# An antibody against a plasmid stabilization protein, edit by edit

The target, a plasmid stabilization system protein from Actinomycetes: MSWTVWTEEIPAQTVLDMPVDLRRKTANFLRALAIEAGGAINLGRKPPGDAMDDFEVRYSLEVPGEPVIIEYMIMREAKEIRVSVLVWFH

The starting antibody Fv: VH: EVQLVESGGGLVQPGGSLRLSCAASGFTLSSYLMHWVRQAPGKGLEWVARIVPSNGDTNYADSVKGRFTISADTSKNTAYLQMNSLRAEDTAVYYCARDDIRRIIYDFDYWGQGTLVTVSS VL: DIQMTQSPSSLSASVGDRVTITCRASQDILNALAWYQQKPGKAPKLLIYSADNLQSGVPSRFSGSGSGTDFTLTISSLQPEDFATYYCQQGYDYPITFGQGTKVEIK

Predicted starting complex, target first:
């Protein structure tokens, strides 16, 4: 079962407020991020982004070429990333 | 219980207009994307339009652009499809469908029962 | 626009058979693929999302696989209630597009 994305309410609303092109790019980036994070965990490698704590559960990164920063958590048992913060600079 | 109920379908002449409604219950419309998907008799599914009810943003299939207008009234928890300049090829069952943006996927987890629009002289 | 091509267009099978339906996207869509079941006179029902995630309430005999451009829906042991038309749908980019459908009939 491939890894999936779940966003918290505020990040979800931020995505809904984006222009159509940015919304599409951000959604597809999050899907790809879940797949890549899952692959990294399965191989014992670091997930994408910068670790935000010593427990290496929370990560942050920028959507390449877009003014969007994401913080996400690894939910290993659920095979899911959970997006806790999403900031759109505009 | 999540429920979507379409209404407003019927028989209309070419060039006519019709307004469809999609009444939602069991969830707040402003937290989702709402779509219309149609199916001509004996044919497959064709996406028509979507709205972001929280901010009013819309997107349309080329086949309906300029003729159809999707809208939403969050105070009534209802989405609408205003169909103008109707053509025979618009004859279809029209479904409304819900898309939970929190899952970051464009799929339709709940659908209404559909309402039939027949465009015929 | 992203074109979705299903194969086969129809099939006949017996109760208990393993059934496989394929869907091909005209470009890489990652895992942004859903499968729907539609019975005559009814709305479509979501079975599989994100290529291989089973929707809540859907029997475990349904499974999905694939990524990129090639995707498969499998019914491990066909039941009488599974005779229906199945659609794939890409959720990668607008316009949202569906495969043409696969009708599964009783042999």
């Amino acid at each position: 079962m491939s890894w999936t994305v779940w966003t918290e309410e505020i990040p979800a609303q931020t995505v809904l407020d984006m222009p159509v092109d940015l919304r599409r790019k951000t959604a597809n980036f999050l899907r790809a991020l879940a797949i890549e994070a899952g692959g990294a965990i399965n191989l014992g490698r670091k997930p994408p982004g910068d670790a935000m704590d010593d427990f290496e559960v929370r990560y942050s990164l920028e959507v390449p070429g877009e003014p969007v920063i994401i913080e996400y958590m690894i939910m290993r048992e659920a095979k899911e990333i959970r997006v806790s913060v999403l900031v759109w600079f505009h | 219980e999540v429920q979507l109920v379409e209404s407003g379908g019927g028989l209309v002449q070419p060039g006519g207009s019709l307004r469809l409604s999609c009444a939602a219950s069991g969830f707040t419309l402003s937290s989702y994307l709402m779509h219309w998907v149609r199916q001509a008799p004996g044919k497959g599914l064709e996406w028509v339009a979507r709205i972001v009810p929280s901010n009013g943003d819309t997107n349309y299939a080329d086949s309906v652009k300029g003729r159809f207008t999707i809208s939403a009234d969050t105070s009534k928890n209802t989405a609408y499809l205003q169909m103008n300049s109707l053509r025979a090829e618009d004859t279809a069952v029209y479904y409304c469908a819900r898309d939970d943006i929190r899952r970051i996927i464009y799929d339709f987890d709940y659908w209404g029962q559909g309402t039939l629009v027949t465009v015929s002289s | 626009d992203i074109q979705m091509t299903q194969s086969p267009s129809s099939l006949s099978a017996s109760v208990g058979d393993r059934v496989t339906i394929t869907c091909r996207a005209s470009q890489d869509i990652l895992n942004a693929l859903a499968w729907y079941q539609q019975k005559p006179g009814k709305a479509p029902k979501l079975l599989i999302y994100s290529a291989d995630n089973l929707q809540s309430g859907v029997p475990s005999r349904f499974s999905g696989s694939g990524s990129g451009t090639d995707f498969t829906l499998t019914i491990s042991s066909l039941q009488p209630e599974d005779f229906a038309t199945y659609y794939c749908q890409q959720g990668y980019d607008y316009p949202i597009t569906f495969g043409q459908g696969t009708k599964v009939e009783i042999k």

The site spans the target's N-terminal strand and the helical surface from Glu9 to Ile35. Antibody residues are marked VH or VL and numbered sequentially along each chain; unmarked residues are the target's. Every structure and outcome here is computed, and none comes from an assay. Each design is compared with the working design, the best so far.

## The light-chain loops and their neighbors

What does VL Tyr92 to Phe do? The tyrosine rests against Asn28 and makes a backbone hydrogen bond there. Predicted binding is about the same, and the tyrosine stays. Phenylalanine still meets Asn28, with a backbone bond to Arg31, so the hydroxyl seems dispensable.

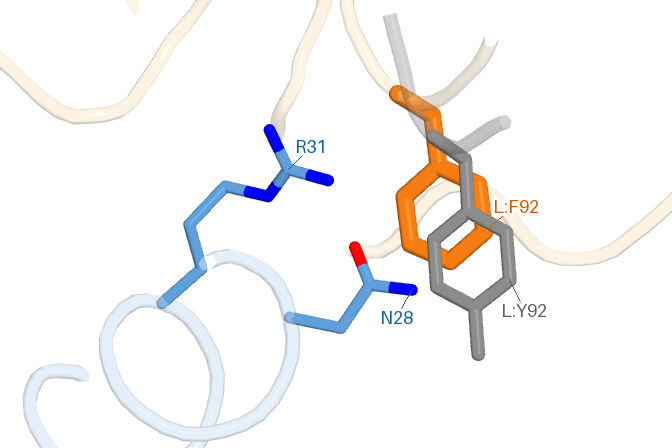
VL Tyr92 to Phe beside Asn28 and Arg31, with the old side chain gray, the new one orange and target residues blue. Each close-up shows one of several predicted models, with close polar atoms joined by dashes; the text follows the consensus of the predictions, so the two can differ.

What about VH Ile104 to Thr, VL Asn53 to Ile and VL Tyr94 to Arg? The isoleucine nestles among Val5, Thr7, Ala27 and Leu30, the asparagine touches Met1, and the tyrosine has no steady partner. The set is expected to hurt badly. No reliable complex emerges; polarity in that largely hydrophobic pocket is one possible cause.

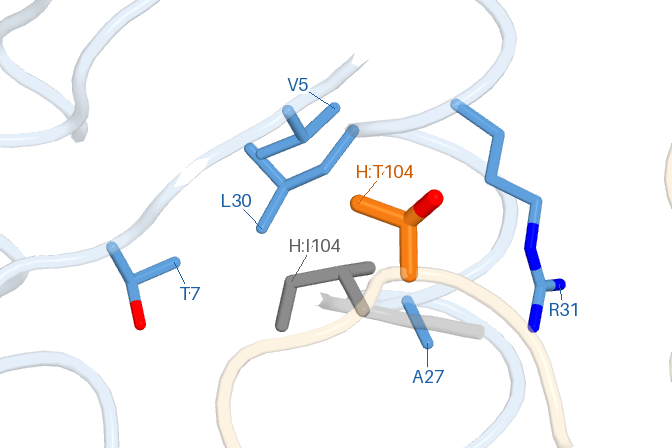
VH Ile104 to Thr, laid onto the earlier pose, with Val5, Thr7, Ala27, Leu30 and Arg31.

How do VH Asn59 to Ile and VL Asn31 to Trp fare? The first asparagine grazes Val20, and the second lies against Ile35. The predicted effect is strongly negative. The antibody finds no dependable placement, perhaps because tryptophan is too bulky here.

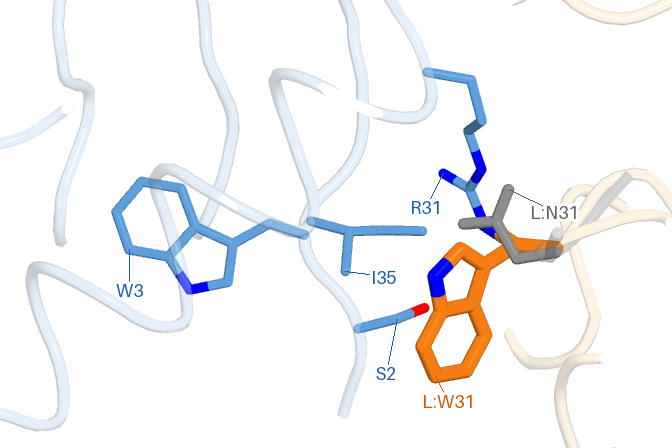
VL Asn31 to Trp near Ser2, Trp3, Arg31 and Ile35.

What happens with VL Asn53 to Thr alone, where asparagine contacts Met1? It is predicted to impair binding. Threonine only brushes Thr4, and losing Met1 may explain the cost.

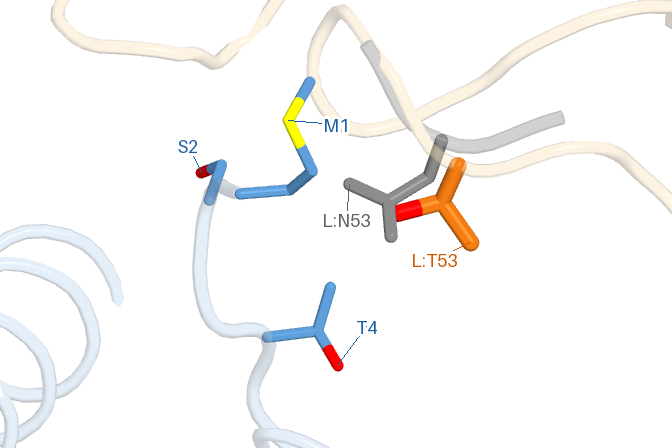
VL Asn53 to Thr with Met1, Ser2 and Thr4.

What comes of VH Asp100 to Phe, VL Ala32 to Glu and VL Asp93 to Glu? Beforehand, these residues respectively skim Trp6, touch Arg31 and form a salt bridge with Arg24. Together the edits are expected to hurt greatly. Phenylalanine meets Trp6 and VL Glu32 pairs with Arg31, but the Arg24 bridge disappears, as does VL Gly91's backbone bond to Arg31. Those losses may outweigh the gains.

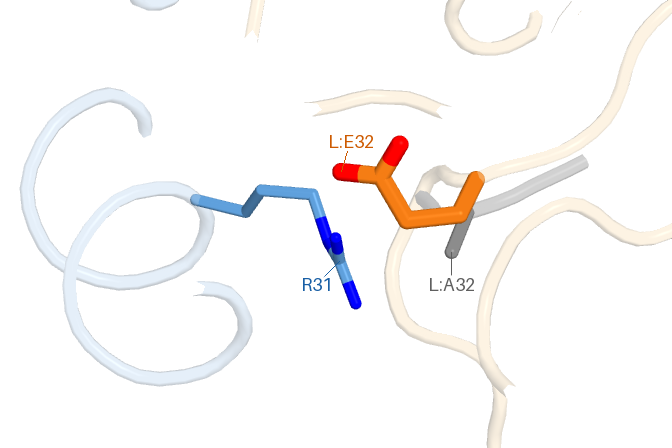
VL Ala32 to Glu beside Arg31.

## CDR-H3 along the target's strand

What follows from VH Val52 to Asp with VH Arg102 to Ala? Valine covers Leu16, while arginine touches Trp6 and Ala12 and bonds backbone to backbone with Thr7. The pair is predicted to impair binding severely. No trustworthy structure results; a charge against Leu16 and lost coverage of Trp6 are both plausible causes.

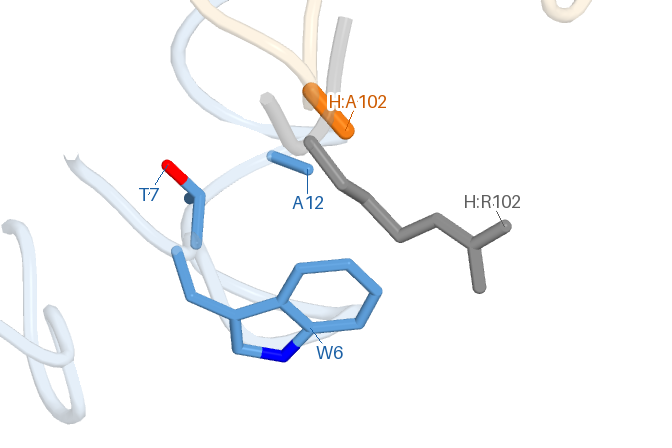
VH Arg102 to Ala with Trp6, Thr7 and Ala12.

And VH Arg102 to Phe, at that same spot beside Trp6? The predicted effect is neutral, so arginine stays. The ring keeps Trp6, Ala12 and the Thr7 backbone pairing while reaching Glu8 and Glu9, though VH Ile104 loses Leu30. A large side chain may matter more here than charge.

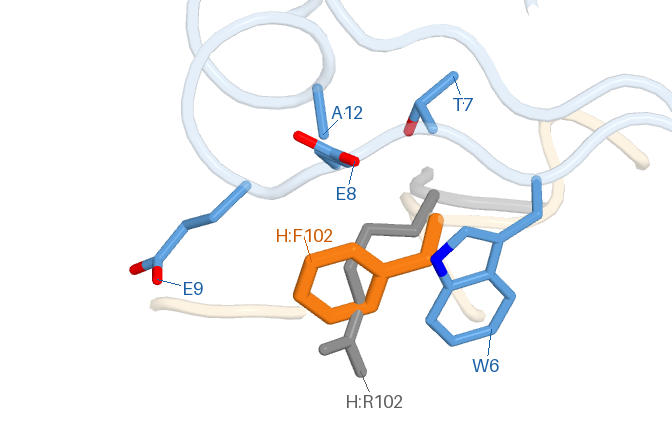
VH Arg102 to Phe among Trp6, Thr7, Glu8, Glu9 and Ala12.

What if VH Arg102 to Ile accompanies VL Tyr92 to Ser, replacing partners of Trp6 and Asn28? This is expected to hurt. Isoleucine holds Trp6 and Thr7 but loses Ala12, and serine makes only glancing contacts. VH Arg103 also leaves Trp6, and VL Gly91 loses its Arg31 bond. The smaller side chains probably cover too little.

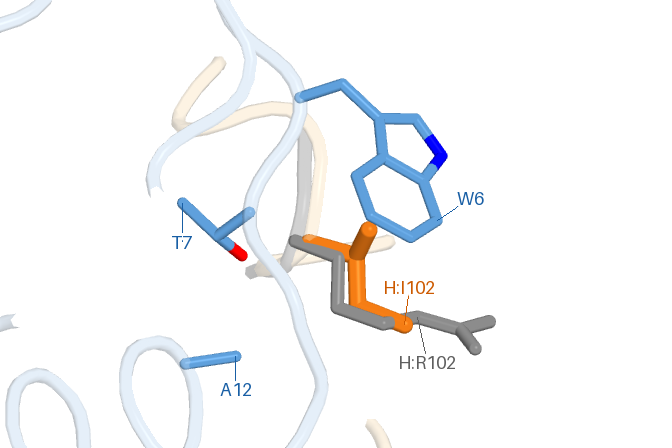
VH Arg102 to Ile with Trp6, Thr7 and Ala12.

## The helical face and the pocket beside Val5

How does VH Ser30 to Thr fare with VH Ile104 to Val? Serine grazes Gln13, and isoleucine occupies the pocket by Val5. The predicted effect is strongly positive, and this becomes the working design. VH Thr30 makes a backbone bond to Gln13. Valine keeps Val5, Ala27 and Leu30, giving up Thr7 but lying against Arg31. It may seat the loop better, although either edit could carry the gain.

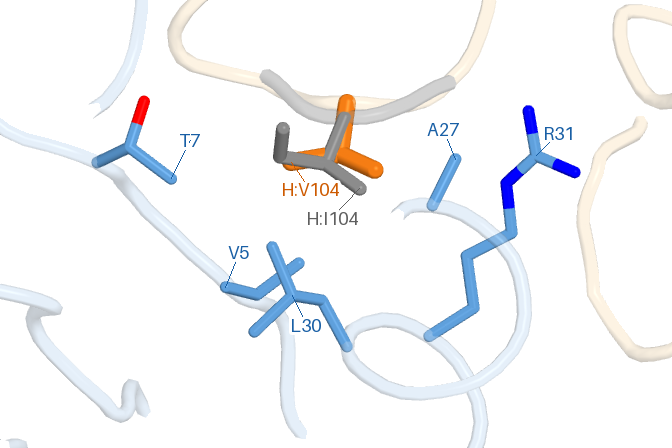
VH Ile104 to Val among Val5, Thr7, Ala27, Leu30 and Arg31.

What about VH Val52 to Leu with VL Gly91 to Asp? Valine contacts Leu16, and glycine's backbone bonds to Arg31. The pair is expected to hurt substantially. Leucine still meets Leu16 and aspartate forms a salt bridge with Arg31, but VH Thr30 loses its Gln13 bond and VH Asn55 its bond to Leu16's backbone. Extra bulk may displace the loops.

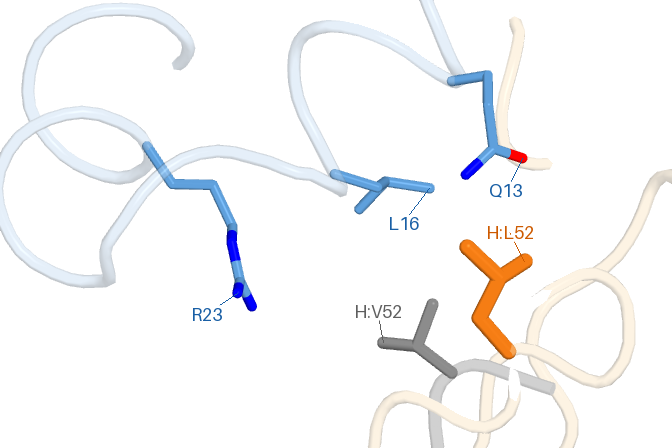
VH Val52 to Leu near Gln13, Leu16 and Arg23.

What does VL Asn31 to Leu do, now that the asparagine only skims Ser2, Trp3 and Ile35? It is predicted to improve binding and joins the working design. Leucine settles against Ser2 and Ile35, suggesting that a medium hydrophobic side chain fills this gap well.

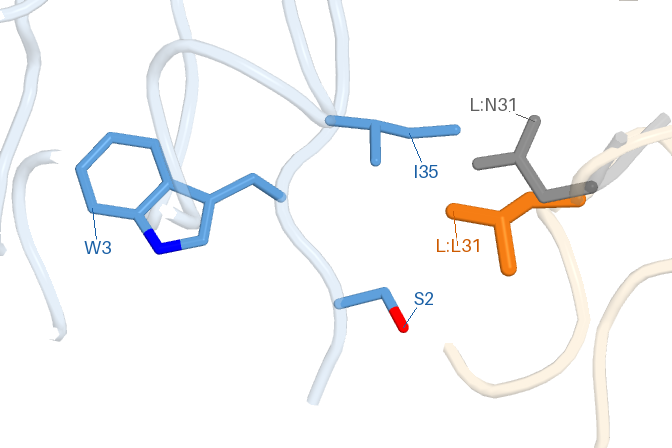
VL Asn31 to Leu with Ser2, Trp3 and Ile35.

What results from VH Val104 to Tyr with VL Tyr92 to Gln? Valine sits in the pocket, and tyrosine now leans on Arg31. The predicted effect is heavily negative. The new ring reaches Thr7 and Val15, and glutamine hydrogen-bonds to Arg31, but contacts with Glu9, Gln13 and Ile35 slip elsewhere. An overfilled pocket could be responsible.

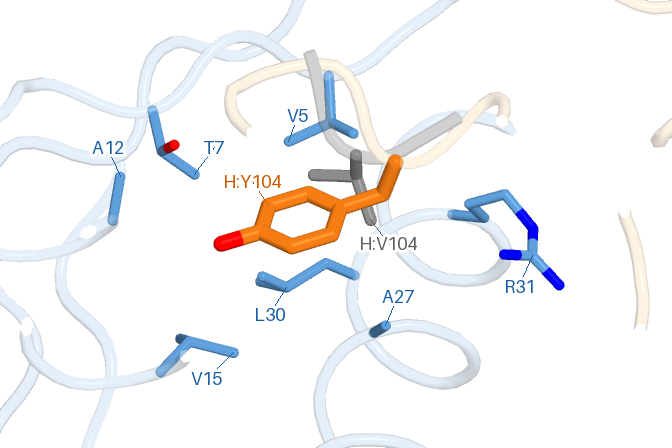
VH Val104 to Tyr among Val5, Thr7, Ala12, Val15, Ala27, Leu30 and Arg31.

## CDR-H2 and the surrounding loops

How do VH Ser54 to Asp, VH Asp57 to Gly and VL Ser50 to Arg play out? The old residues respectively hydrogen-bond to Gln13, pair with Arg23 and brush Thr4. The combination is predicted to impair binding sharply. The complex cannot be modelled with confidence; removing Arg23's acidic partner is one suspect.

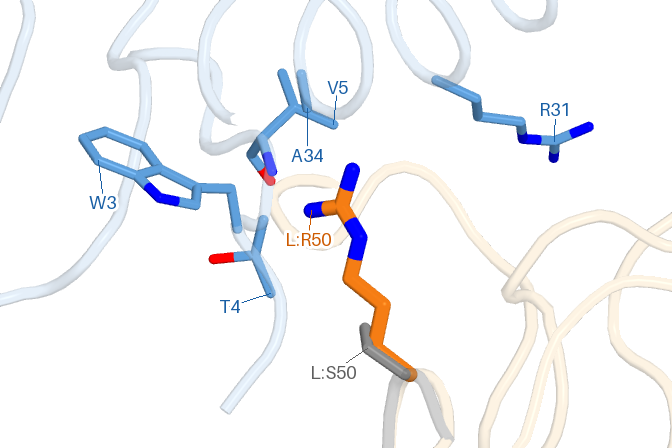
VL Ser50 to Arg, laid onto the earlier pose, with Trp3, Thr4, Val5, Arg31 and Ala34.

What about VH Arg102 to Val with VL Leu31 to Tyr? Arginine now runs along Trp6 through Glu9, and leucine touches Ser2 and Ile35. These edits are expected to hurt badly. No convincing arrangement appears, echoing earlier designs with a small residue at VH 102 or a ring at VL 31.

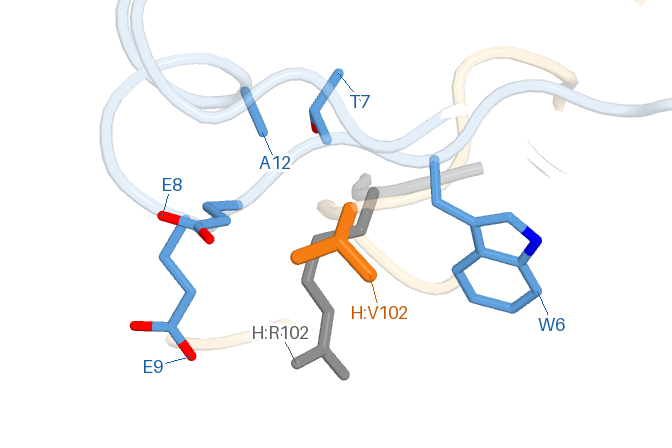
VH Arg102 to Val with Trp6, Thr7, Glu8, Glu9 and Ala12.

What happens with VH Leu33 to Asn, VH Val52 to Ala and VL Tyr92 to Trp? Leucine and valine both contact Leu16, while tyrosine lies on Arg31. The set is expected to help, and all three edits enter the working design. Alanine keeps Leu16, asparagine only grazes it, and tryptophan spans Asn28 and Arg31. VH Asp100 also closes on Trp6, and VL Asp93 on Arg24. Less crowding and a broader ring may both contribute.

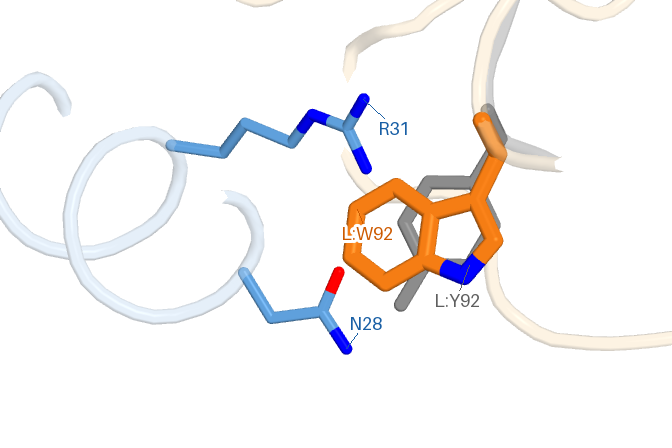
VL Tyr92 to Trp beside Asn28 and Arg31.

What comes of VH Val104 to Ala with VL Asp93 to Ile? Valine fills the pocket, and aspartate pairs with Arg24. The predicted effect is strongly negative. Alanine retains only the backbone bond to Arg31, and isoleucine merely brushes Val20. The emptied pocket and the broken salt bridge are both likely costs.

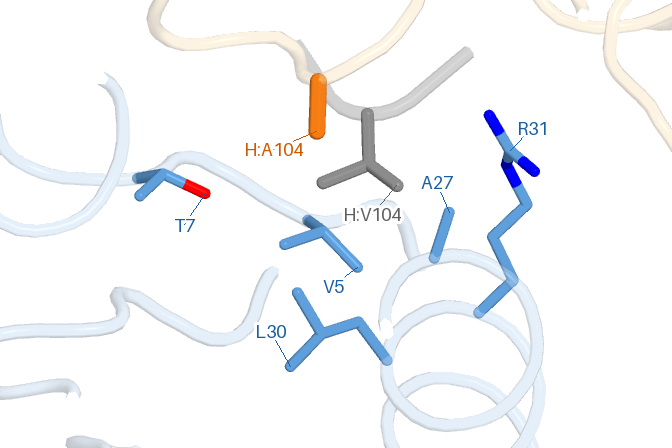
VH Val104 to Ala with Val5, Thr7, Ala27, Leu30 and Arg31.

And VH Ala52 to Arg, where alanine touches Leu16? It is predicted to impair binding greatly. Arginine hydrogen-bonds to Gln13 and Leu16 and forms a salt bridge with Asp17, but VH Asn55 loses its bonds to Leu16 and Asp17. The long side chain seems to displace a well-placed neighbor.

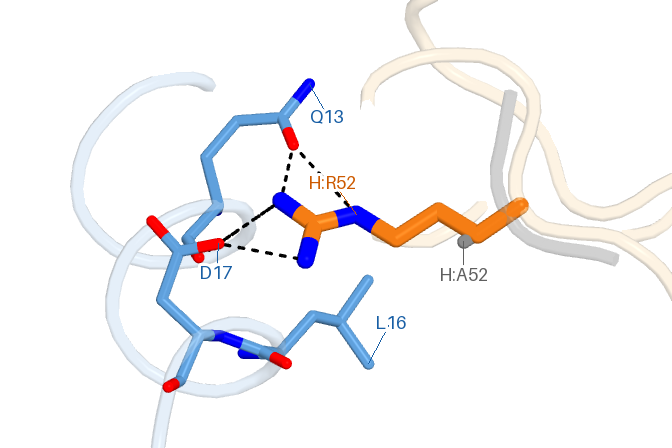
VH Ala52 to Arg with Gln13, Leu16 and Asp17.

What do VH Arg103 to Tyr and VH Ile105 to Pro do? Arginine rests on Trp6, and isoleucine on Arg31. They are expected to hurt. Tyrosine keeps Trp6, but proline hardly reaches Arg31, VH Asp100 and VH Arg102 leave Trp6, and the latter loses a backbone bond to Thr7. Proline may distort the loop.

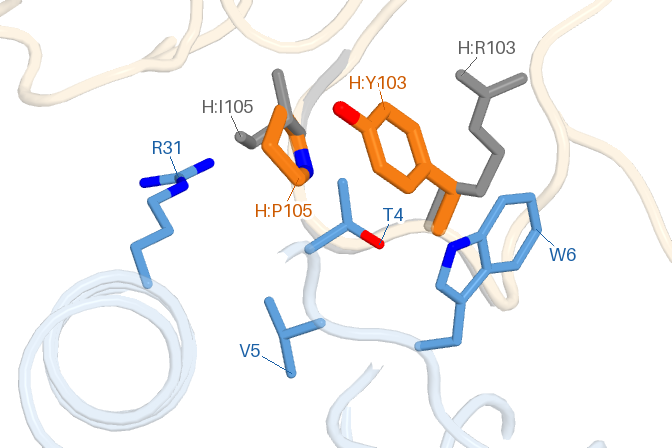
VH Arg103 to Tyr and VH Ile105 to Pro with Thr4, Val5, Trp6 and Arg31.

## What the target wants

The best design overall carries VH Thr30, Asn33, Ala52 and Val104, plus VL Leu31 and Trp92. Its interface is modelled confidently, and it is predicted to bind far better than the start.

Its sequence: VH: EVQLVESGGGLVQPGGSLRLSCAASGFTLTSYNMHWVRQAPGKGLEWVARIAPSNGDTNYADSVKGRFTISADTSKNTAYLQMNSLRAEDTAVYYCARDDIRRVIYDFDYWGQGTLVTVSS VL: DIQMTQSPSSLSASVGDRVTITCRASQDILLALAWYQQKPGKAPKLLIYSADNLQSGVPSRFSGSGSGTDFTLTISSLQPEDFATYYCQQGWDYPITFGQGTKVEIK

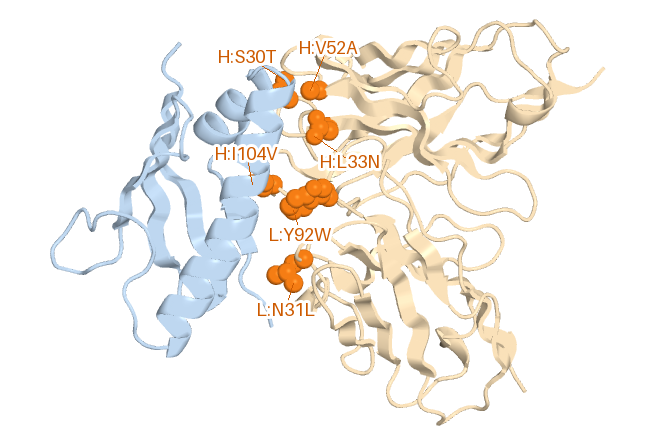
The final complex, with the target pale blue, the antibody pale orange and changed side chains as orange spheres.

The predictions favor a CDR-H3 that pairs with Thr7's backbone and covers Trp6, with a large side chain such as Arg or Phe at VH 102. They favor a compact, branched hydrophobe at VH 104, in the pocket of Val5, Ala27 and Leu30. Beside Leu16, a small VH 52 appears to leave room for VH Asn55's hydrogen bonds. The light chain fares best with leucine at VL 31 against Ile35 and an aromatic at VL 92 over Asn28 and Arg31. The best design also keeps VH Asp57 opposite Arg23, VL Asp93 opposite Arg24, and VL Asp52 and Asn53 at the target's N-terminus.

The clearest things to avoid are arginine at VH 52 and threonine at VL 53, each unfavorable alone. Rings at VL 31, acids at VL 32 or 91, proline at VH 105, and tiny, polar or bulky residues at VH 104 are suspect too, though tested only alongside other edits. In these predictions, a new salt bridge does not make up for disturbing the contacts around it.